The target was the DUF397 domain-containing protein from Thermoproteus tenax.

Target sequence: MIAVLGANARGLPGIREIKSLDELASWELLVVVGDRDLAERVGAAFFTREEWNRFLEVYAAELTKESSRRIDQPPAP

Starting nanobody, numbered sequentially along the chain: EVQLVESGGGLVQPGGSLRLSCAASGFSSILYRMAWFRQAPGKEREFVAESFGSGYTRYGASVVGRFTMSRDDSKNTVYLQMNSLRAEDTAVYYCAALRVLSRPGEYAYWGQGTLVTVSS

The two are predicted to dock like this:
């Protein structure tokens, strides 16, 4: 579960947009977008806005691909 | 096919330096916490470093200040720069990819390991 501060989650599963650090749950991985100094001060993962948009693009594409793969059986060991 | 391939291991003298690389294929590393672990003979696997995103990295207490992890998601590759090496750093070093976002059937991927020997 990711909590993202400073950017939109685009409604994608497993990503929650937060407006302040008070909203962070102890089990969530914090991502700070666009504010490197803040990310460093709180020990969060940092993404530029461009990197975050690429993350979301790759994730959305993977979700579509994984939905198709759920029809397939895993290979036998 | 998912693959993590470590390279850069070898024999090095105490106080020396070594740089490990891990090339990922079959998945996009940007979605993953990329990590290094190590295992010395007769010991349990030990966390070394992890990185998620472009900015922040965590280190195990035994290596902090001496090792630096970096990543280049455009090349699907992560690195471990090891400085001030000691005999107790001798181990097989493993690259790992840990999925950040939970889904049914989520898996951790592991490389084959690369041996680092620190000896006089």
């Amino acid at each position: 579960m990711i909590a993202v501060l400073g950017a939109n989650a685009r409604g994608l599963p497993g990503i929650r947009e937060i407006k302040s650090l008070d909203e962070l749950a102890s089990w969530e991985l914090l991502v700070v977008v666009g504010d490197r100094d803040l990310a460093e001060r709180v020990g969060a993962a940092f993404f530029t806005r461009e990197e975050w948009n690429r993350f979301l693009e790759v994730y959305a594409a993977e979700l579509t691909k994984e939905s198709s793969r759920r029809i397939d059986q895993p290979p036998a060991p | 096919e998912v693959q993590l391939v470590e390279s850069g291991g070898g024999l090095v003298q105490p106080g020396g330096s070594l740089r490990l690389s891990c090339a990922a294929s079959g998945f996009s590393s940007i979605l993953y916490r990329m990590a290094w672990f190590r295992q010395a003979p007769g010991k349990e696997r030990e966390f070394v470093a992890e990185s998620f995103g472009s900015g922040y990295t965590r280190y195990g207490a035994s290596v902090v200040g001496r090792f630096t992890m970096s990543r280049d998601d455009s090349k699907n590759t992560v690195y471990l720069q090891m400085n001030s090496l000691r005999a107790e750093d001798t181990a097989v070093y493993y690259c790992a990819a840990l999925r950040v976002l939970s889904r049914p059937g989520e898996y951790a991927y592991w490389g084959q390991g690369t041996l680092v020997t620190v000896s006089s």

Every structure and effect reported here was predicted by computation rather than measured.

The first candidate, G55->E/L101->I, was predicted to reduce binding. Binder E55 formed a salt bridge with target R36 but lay near the like charge of target E40. In CDR3, I101 gained a backbone hydrogen bond to target M1 and lost leucine's contact with target I15. Binder I30 and F52 also lost packing, and S54 its backbone pairing with target F46, which may have outweighed the gains. The starting design remained the parent sequence, the best so far.

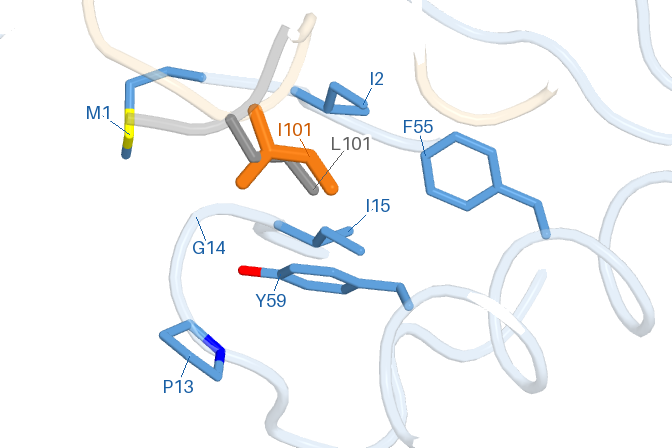
L101->I near target M1, I2, G14, I15, F55 and Y59, with the old side chain gray, the new one orange and target residues blue. Throughout, dashed lines are the polar contacts of just the one model drawn; the text counts only contacts that most of the models share.

Introduced into the parent sequence, I30->V/R33->Q was a neutral change for predicted binding and was not kept. In CDR1, I30 had rested against target F47, R54, F55 and V58, whereas the shorter valine reached only V58. Binder R33 had merely grazed target L29, and glutamine made no lasting contact. The extra reach of isoleucine therefore seemed dispensable.

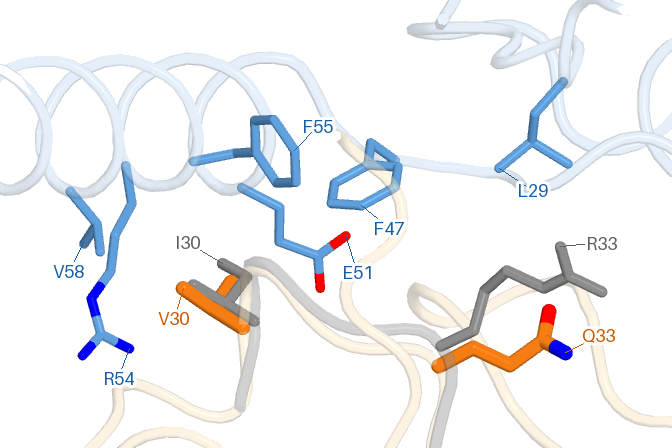
I30->V/R33->Q near target L29, F47, R54, F55 and V58.

The binder with I30->F/S54->N/Y56->K was predicted to underperform the parent sequence by a wide margin. It could not be placed reliably on the target. Phenylalanine may have crowded the site of binder I30, while the CDR2 replacements altered S54, which had hydrogen-bonded to target F46, and Y56, which had covered target A44 and A45. Their effects could not be separated.

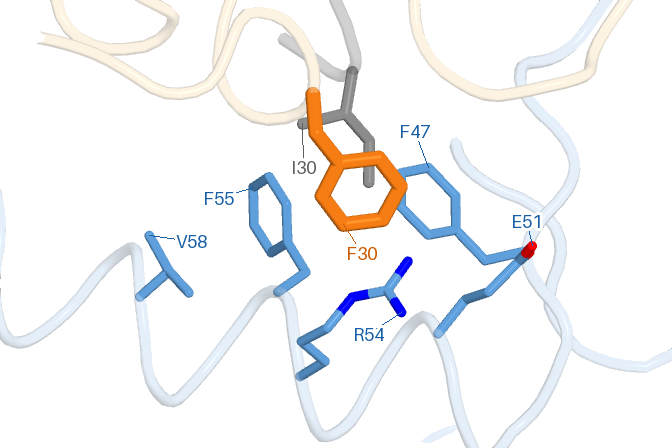
I30->F near target F47, R54, F55 and V58.

When the S28->F/F52->W/Y56->K variant was assessed, it was predicted to bind far less strongly than the parent sequence, and its pose was uncertain. Binder S28 had been peripheral, but F52 had nestled among target I2, L29, A45, F47 and F55, where tryptophan may have been too large. Lysine at binder position 56 again featured, possibly disfavored by the positive charge of target R36.

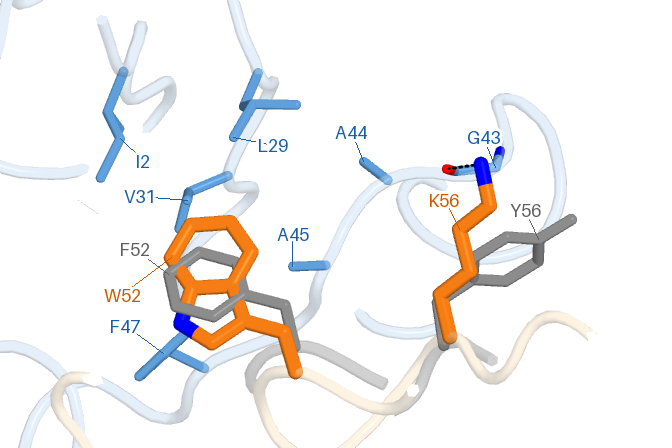
F52->W/Y56->K near target I2, L29, A44, A45 and F47.

The candidate I30->V/R33->K/Y56->E was predicted to enhance binding and became the parent sequence. Binder V30 again reached only target V58, K33 skimmed target L29, and E56 gave up tyrosine's packing for a marginal contact with target E40. These contacts did not explain the gain. Elsewhere, hydrogen bonds appeared from binder S28, S54 and V100 to target E62, R36 and M1, respectively, although binder R99 lost its salt bridges. A broader adjustment of the loops may have been responsible.

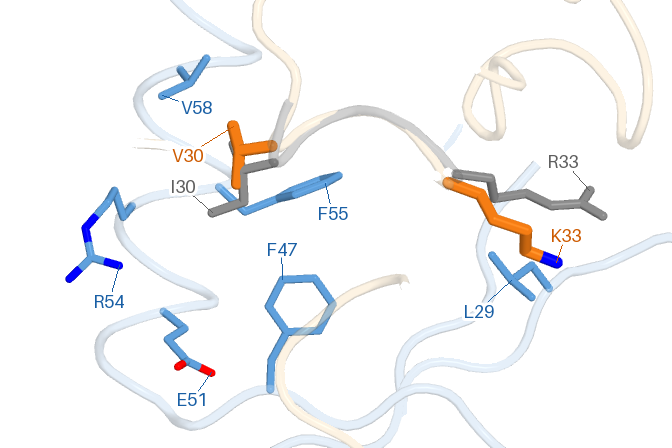
I30->V/R33->K near target L29, F47, R54, F55 and V58.

Introduced into this new parent sequence, S54->I/G55->F was a large setback for predicted binding, leaving no dependable model of the complex. Binder S54 had hydrogen-bonded to target R36, F46 and E51, and isoleucine lacked its hydroxyl. Binder G55 had lain at the edge of target R36 and F46, where a ring may have demanded too much space or restricted the loop's backbone.

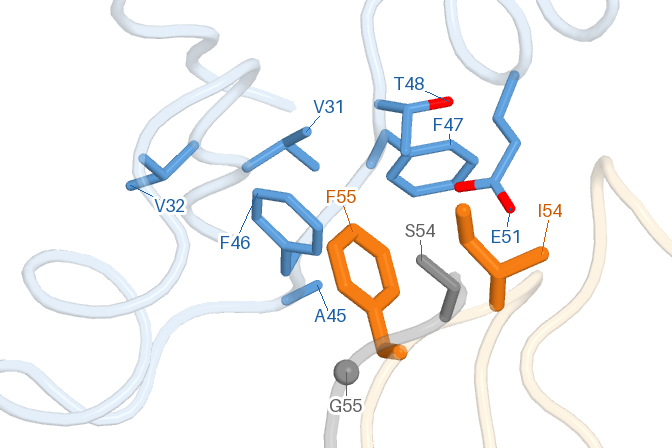
S54->I/G55->F laid onto the earlier design's pose, near target A45, F46, F47 and E51.

The binder with S54->I/V100->L/P104->V was predicted to outbind the parent sequence and replaced it. In a shifted pose, binder I54 exchanged serine's hydrogen bonds for packing against target F47, E51, R54 and F55. Binder L100 kept the backbone bond to target M1 and extended to target F55 and Y59, while V104 remained peripheral. Binder L31 moved from target F55 and V58 toward L63 and E66. Greater hydrophobic burial plausibly helped, and the tolerance of I54 here cast suspicion on G55->F in the preceding candidate.

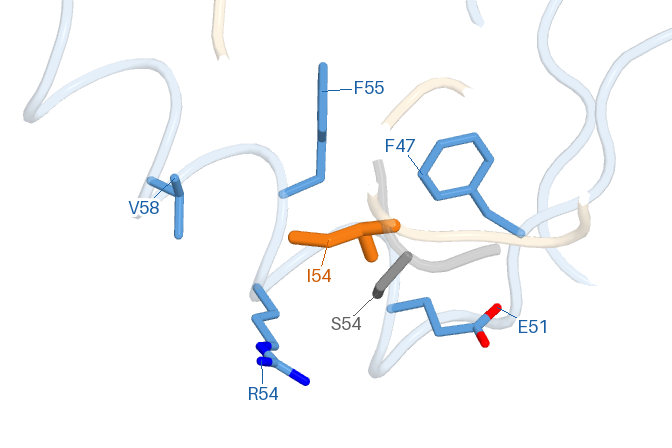
S54->I near target F47, E51, R54 and F55, with the old binder laid onto the new pose.

Assessed against the target, the F52->I/G105->M variant was predicted to bind more strongly than the parent sequence, and both replacements were carried forward. Binder F52 had contacted target I2, L29, V31, A45 and F47; the smaller isoleucine settled against F47 and F55. Methionine, where glycine had offered no side chain, lay across target W27, E28 and L29. Binder V30 also gained target F55, as I54 and L100 withdrew from it. The newly covered patch was a plausible source of the gain, though neither replacement was tested alone.

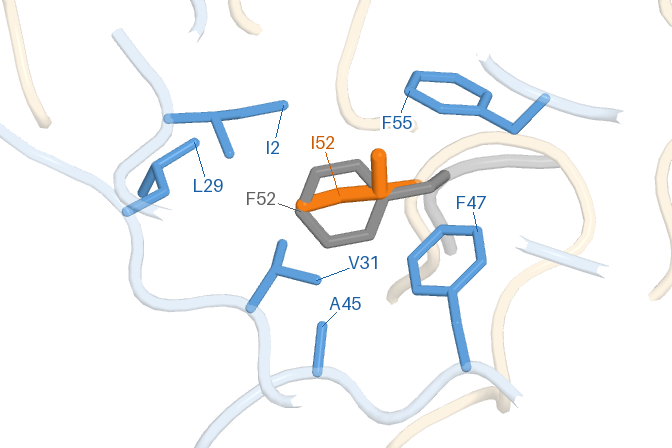
F52->I near target I2, L29, V31, A45, F47 and F55.

The candidate S28->G/Y109->S was predicted to reduce binding severely, and no convincing pose emerged. Glycine removed the hydroxyl of binder S28, which had been hydrogen-bonded to target E62, and serine removed the ring of binder Y109, which had leaned on target A76. Either loss could have loosened the edge of the interface.

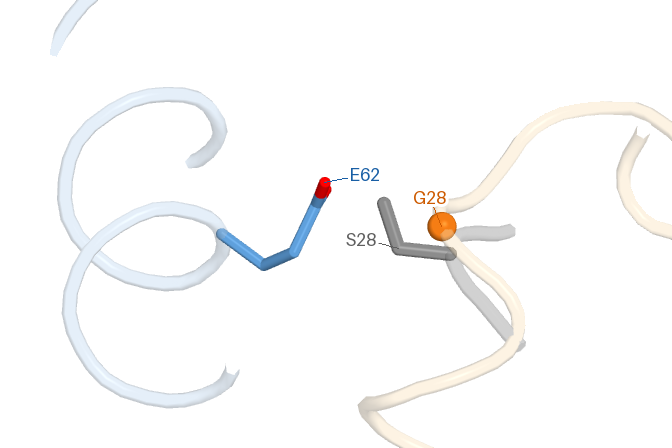
S28->G near target E62.

Introduced into the parent sequence, G53->L/I54->M/R58->Y was a setback for predicted binding. Binder L53 reached target F55, and M54 traded target E51 for F55 and V58. Binder Y58 hydrogen-bonded to the backbone of target A44 and F46, where arginine had bonded to G43. These contacts looked reasonable and did not explain the decline, although binder V30 lost its hold on target F55, perhaps displaced by the added bulk.

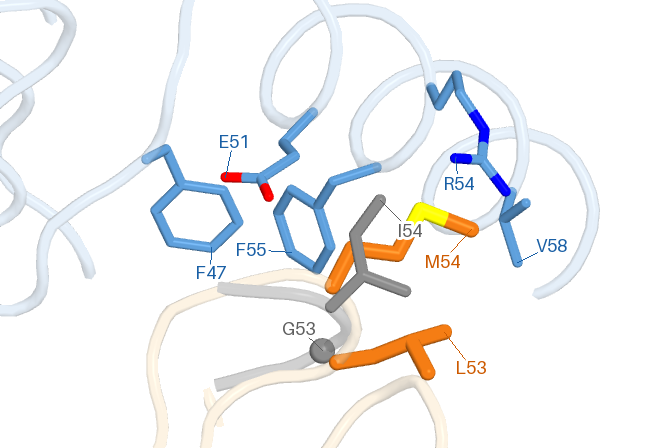
I54->M/G53->L near target F47, E51, R54, F55 and V58.

The binder with G26->A/L31->I was predicted to fall far short of the parent sequence. Binder position 26 stayed in only marginal contact with target R69. Binder L31, however, had lain along the target helix against Y59, E62, L63 and E66, and isoleucine retained only Y59. Binder V30 also lost target F55. Branching nearer the backbone probably fitted this helical surface poorly, although a cost from losing glycine could not be excluded.

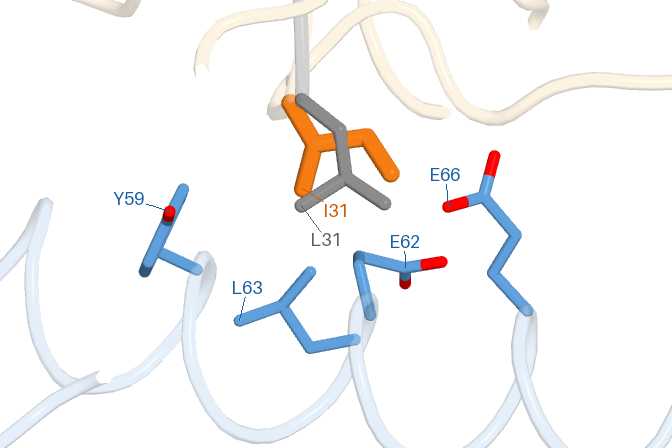
L31->I near target Y59, E62, L63 and E66.

On assessment, the L31->P/E56->R/S102->L variant was predicted to bind far less strongly than the parent sequence, with no trustworthy placement. Proline removed the leucine that had spanned the target helix. Binder E56 had by this stage acquired a salt bridge with target R36, which arginine would be expected to repel. Binder S102 had paired with target M1 through its backbone, so the consequence of leucine there was less clear.

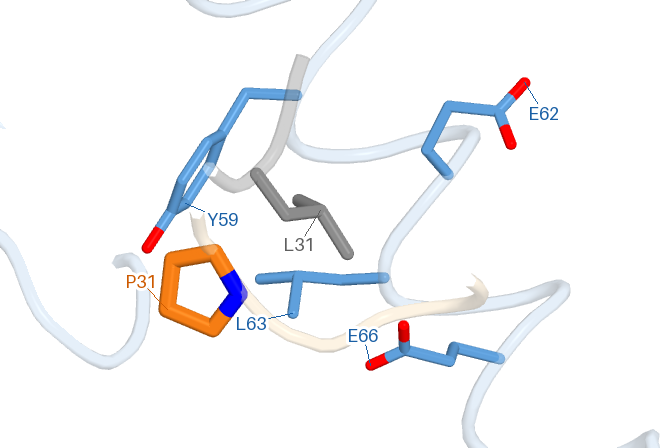
L31->P laid onto the earlier design's pose, near target Y59, E62, L63 and E66.

The candidate I52->K/R58->F/R99->M was predicted to weaken binding greatly, and its position on the target was unresolved. Lysine introduced a charge where binder I52 had met target F47 and F55, a probably costly burial. Phenylalanine could not reproduce the hydrogen bond from binder R58 to target G43, nor methionine the salt bridge from binder R99 to target E66.

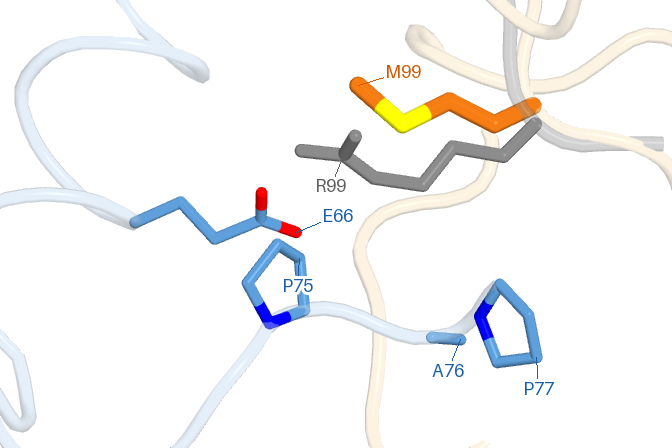
R99->M laid onto the earlier design's pose, near target E66, P75, A76 and P77.

Introduced into the parent sequence, Y32->H/L101->N/R103->H was unfavorable for predicted binding. Neither residue at binder position 32 engaged the target consistently, and H103 kept arginine's contact with target W27 while adding M1. Binder N101 left target Y59 and L63 for P13 and G14, hydrogen-bonding to the latter's backbone. That bond may have been poor compensation for leucine's hydrophobic packing.

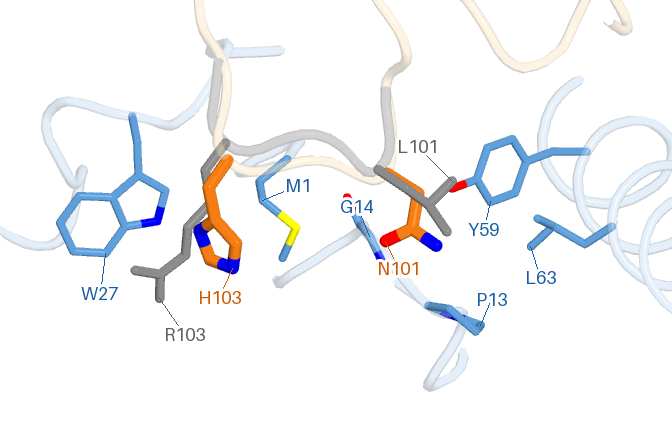
L101->N/R103->H near target M1, P13, G14, W27, Y59 and L63.

The binder with L31->W/G55->D/L100->T was predicted to trail the parent sequence badly and had no credible pose. Tryptophan may have overfilled the site of binder L31, and the small, polar threonine was unlikely to cover target I2 and Y59 as binder L100 had. Aspartate also displaced binder G55, beside target F46 and F47, where earlier substitutions had likewise accompanied predicted losses.

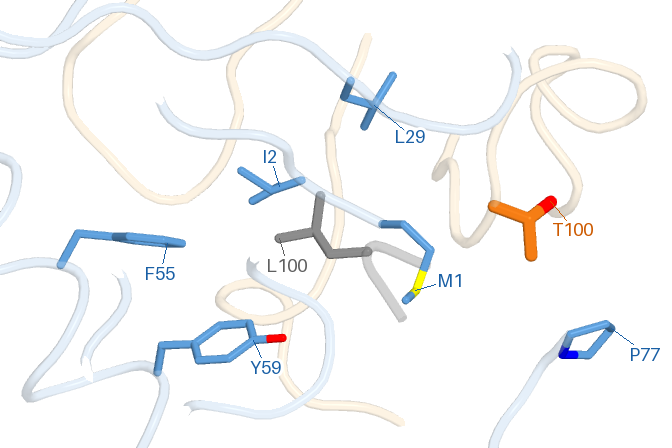
L100->T laid onto the earlier design's pose, near target M1, I2, F55 and Y59.

When assessed, the R58->E/L101->F/M105->K variant was predicted to bind much more weakly than the parent sequence, and it could not be positioned with any certainty. Glutamate could not donate binder R58's hydrogen bond to target G43. Phenylalanine preserved hydrophobicity at binder position 101 but perhaps not the shape suited to target Y59 and L63, while lysine put a charge where binder M105 had covered target W27 and L29.

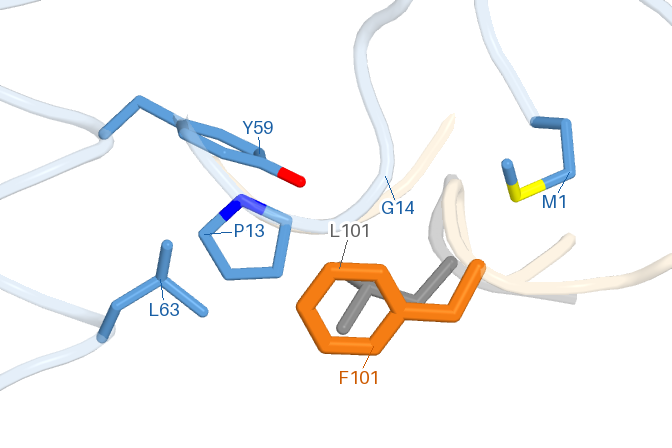
L101->F near target M1, P13, G14, Y59 and L63.

The candidate S28->G/Y32->L was predicted to reduce binding sharply, again without a reliable pose. Binder Y32 had made no persistent target contact, though it may have supported the loop. Glycine once more removed the hydrogen bond from binder S28 to target E62. Two large predicted losses sharing S28->G implicated that replacement without isolating it.

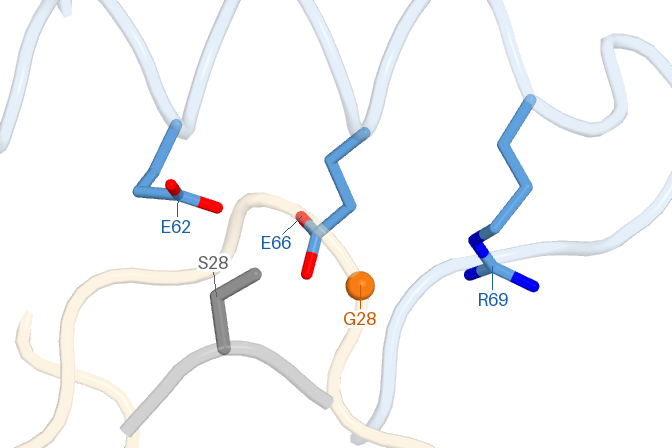
S28->G laid onto the earlier design's pose, near target E62, E66 and R69.

The best design overall carried I30->V/R33->K/F52->I/S54->I/Y56->E/V100->L/P104->V/G105->M. It was predicted to bind far better than the starting nanobody, with a confidently modelled interface.

Final sequence: EVQLVESGGGLVQPGGSLRLSCAASGFSSVLYKMAWFRQAPGKEREFVAESIGIGETRYGASVVGRFTMSRDDSKNTVYLQMNSLRAEDTAVYYCAALRLLSRVMEYAYWGQGTLVTVSS

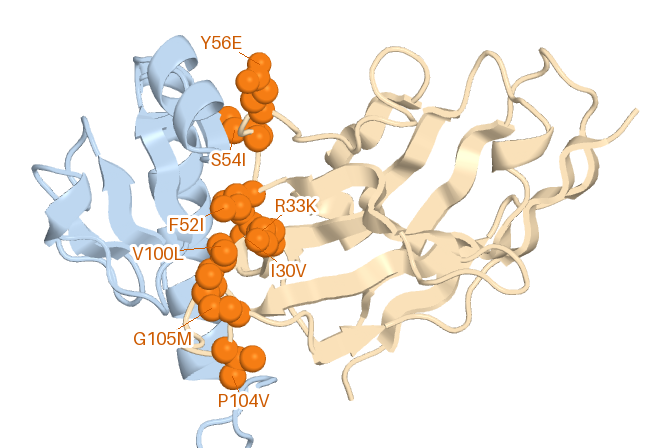
The final complex, with the target pale blue, the binder pale orange and side chains that differ from the start as orange spheres.

For this target, the predictions favored medium-sized aliphatic side chains over its hydrophobic surface. Binder V30 and I52 shared target F55, I52 also met F47, and I54 lay against target E51 and R54. Leucines at binder positions 31, 100 and 101 gathered around target Y59, while binder M105 covered target W27 and L29. Polar contacts bordered this core: binder S28 with target E62, E56 with target R36, R58 with target G43 and R99 with target E66, along with backbone bonds from binder positions 100 and 102 to target M1.

The predictions disfavored larger rings at binder positions 30, 31 and 52, polar or charged residues at 52, 100, 101 and 105, and a positive charge at 56. They also favored keeping binder S28, G55 and R58, and leucine rather than even its isomer at 31 and 101. Because every candidate combined replacements, these preferences remained inferences about the individual positions.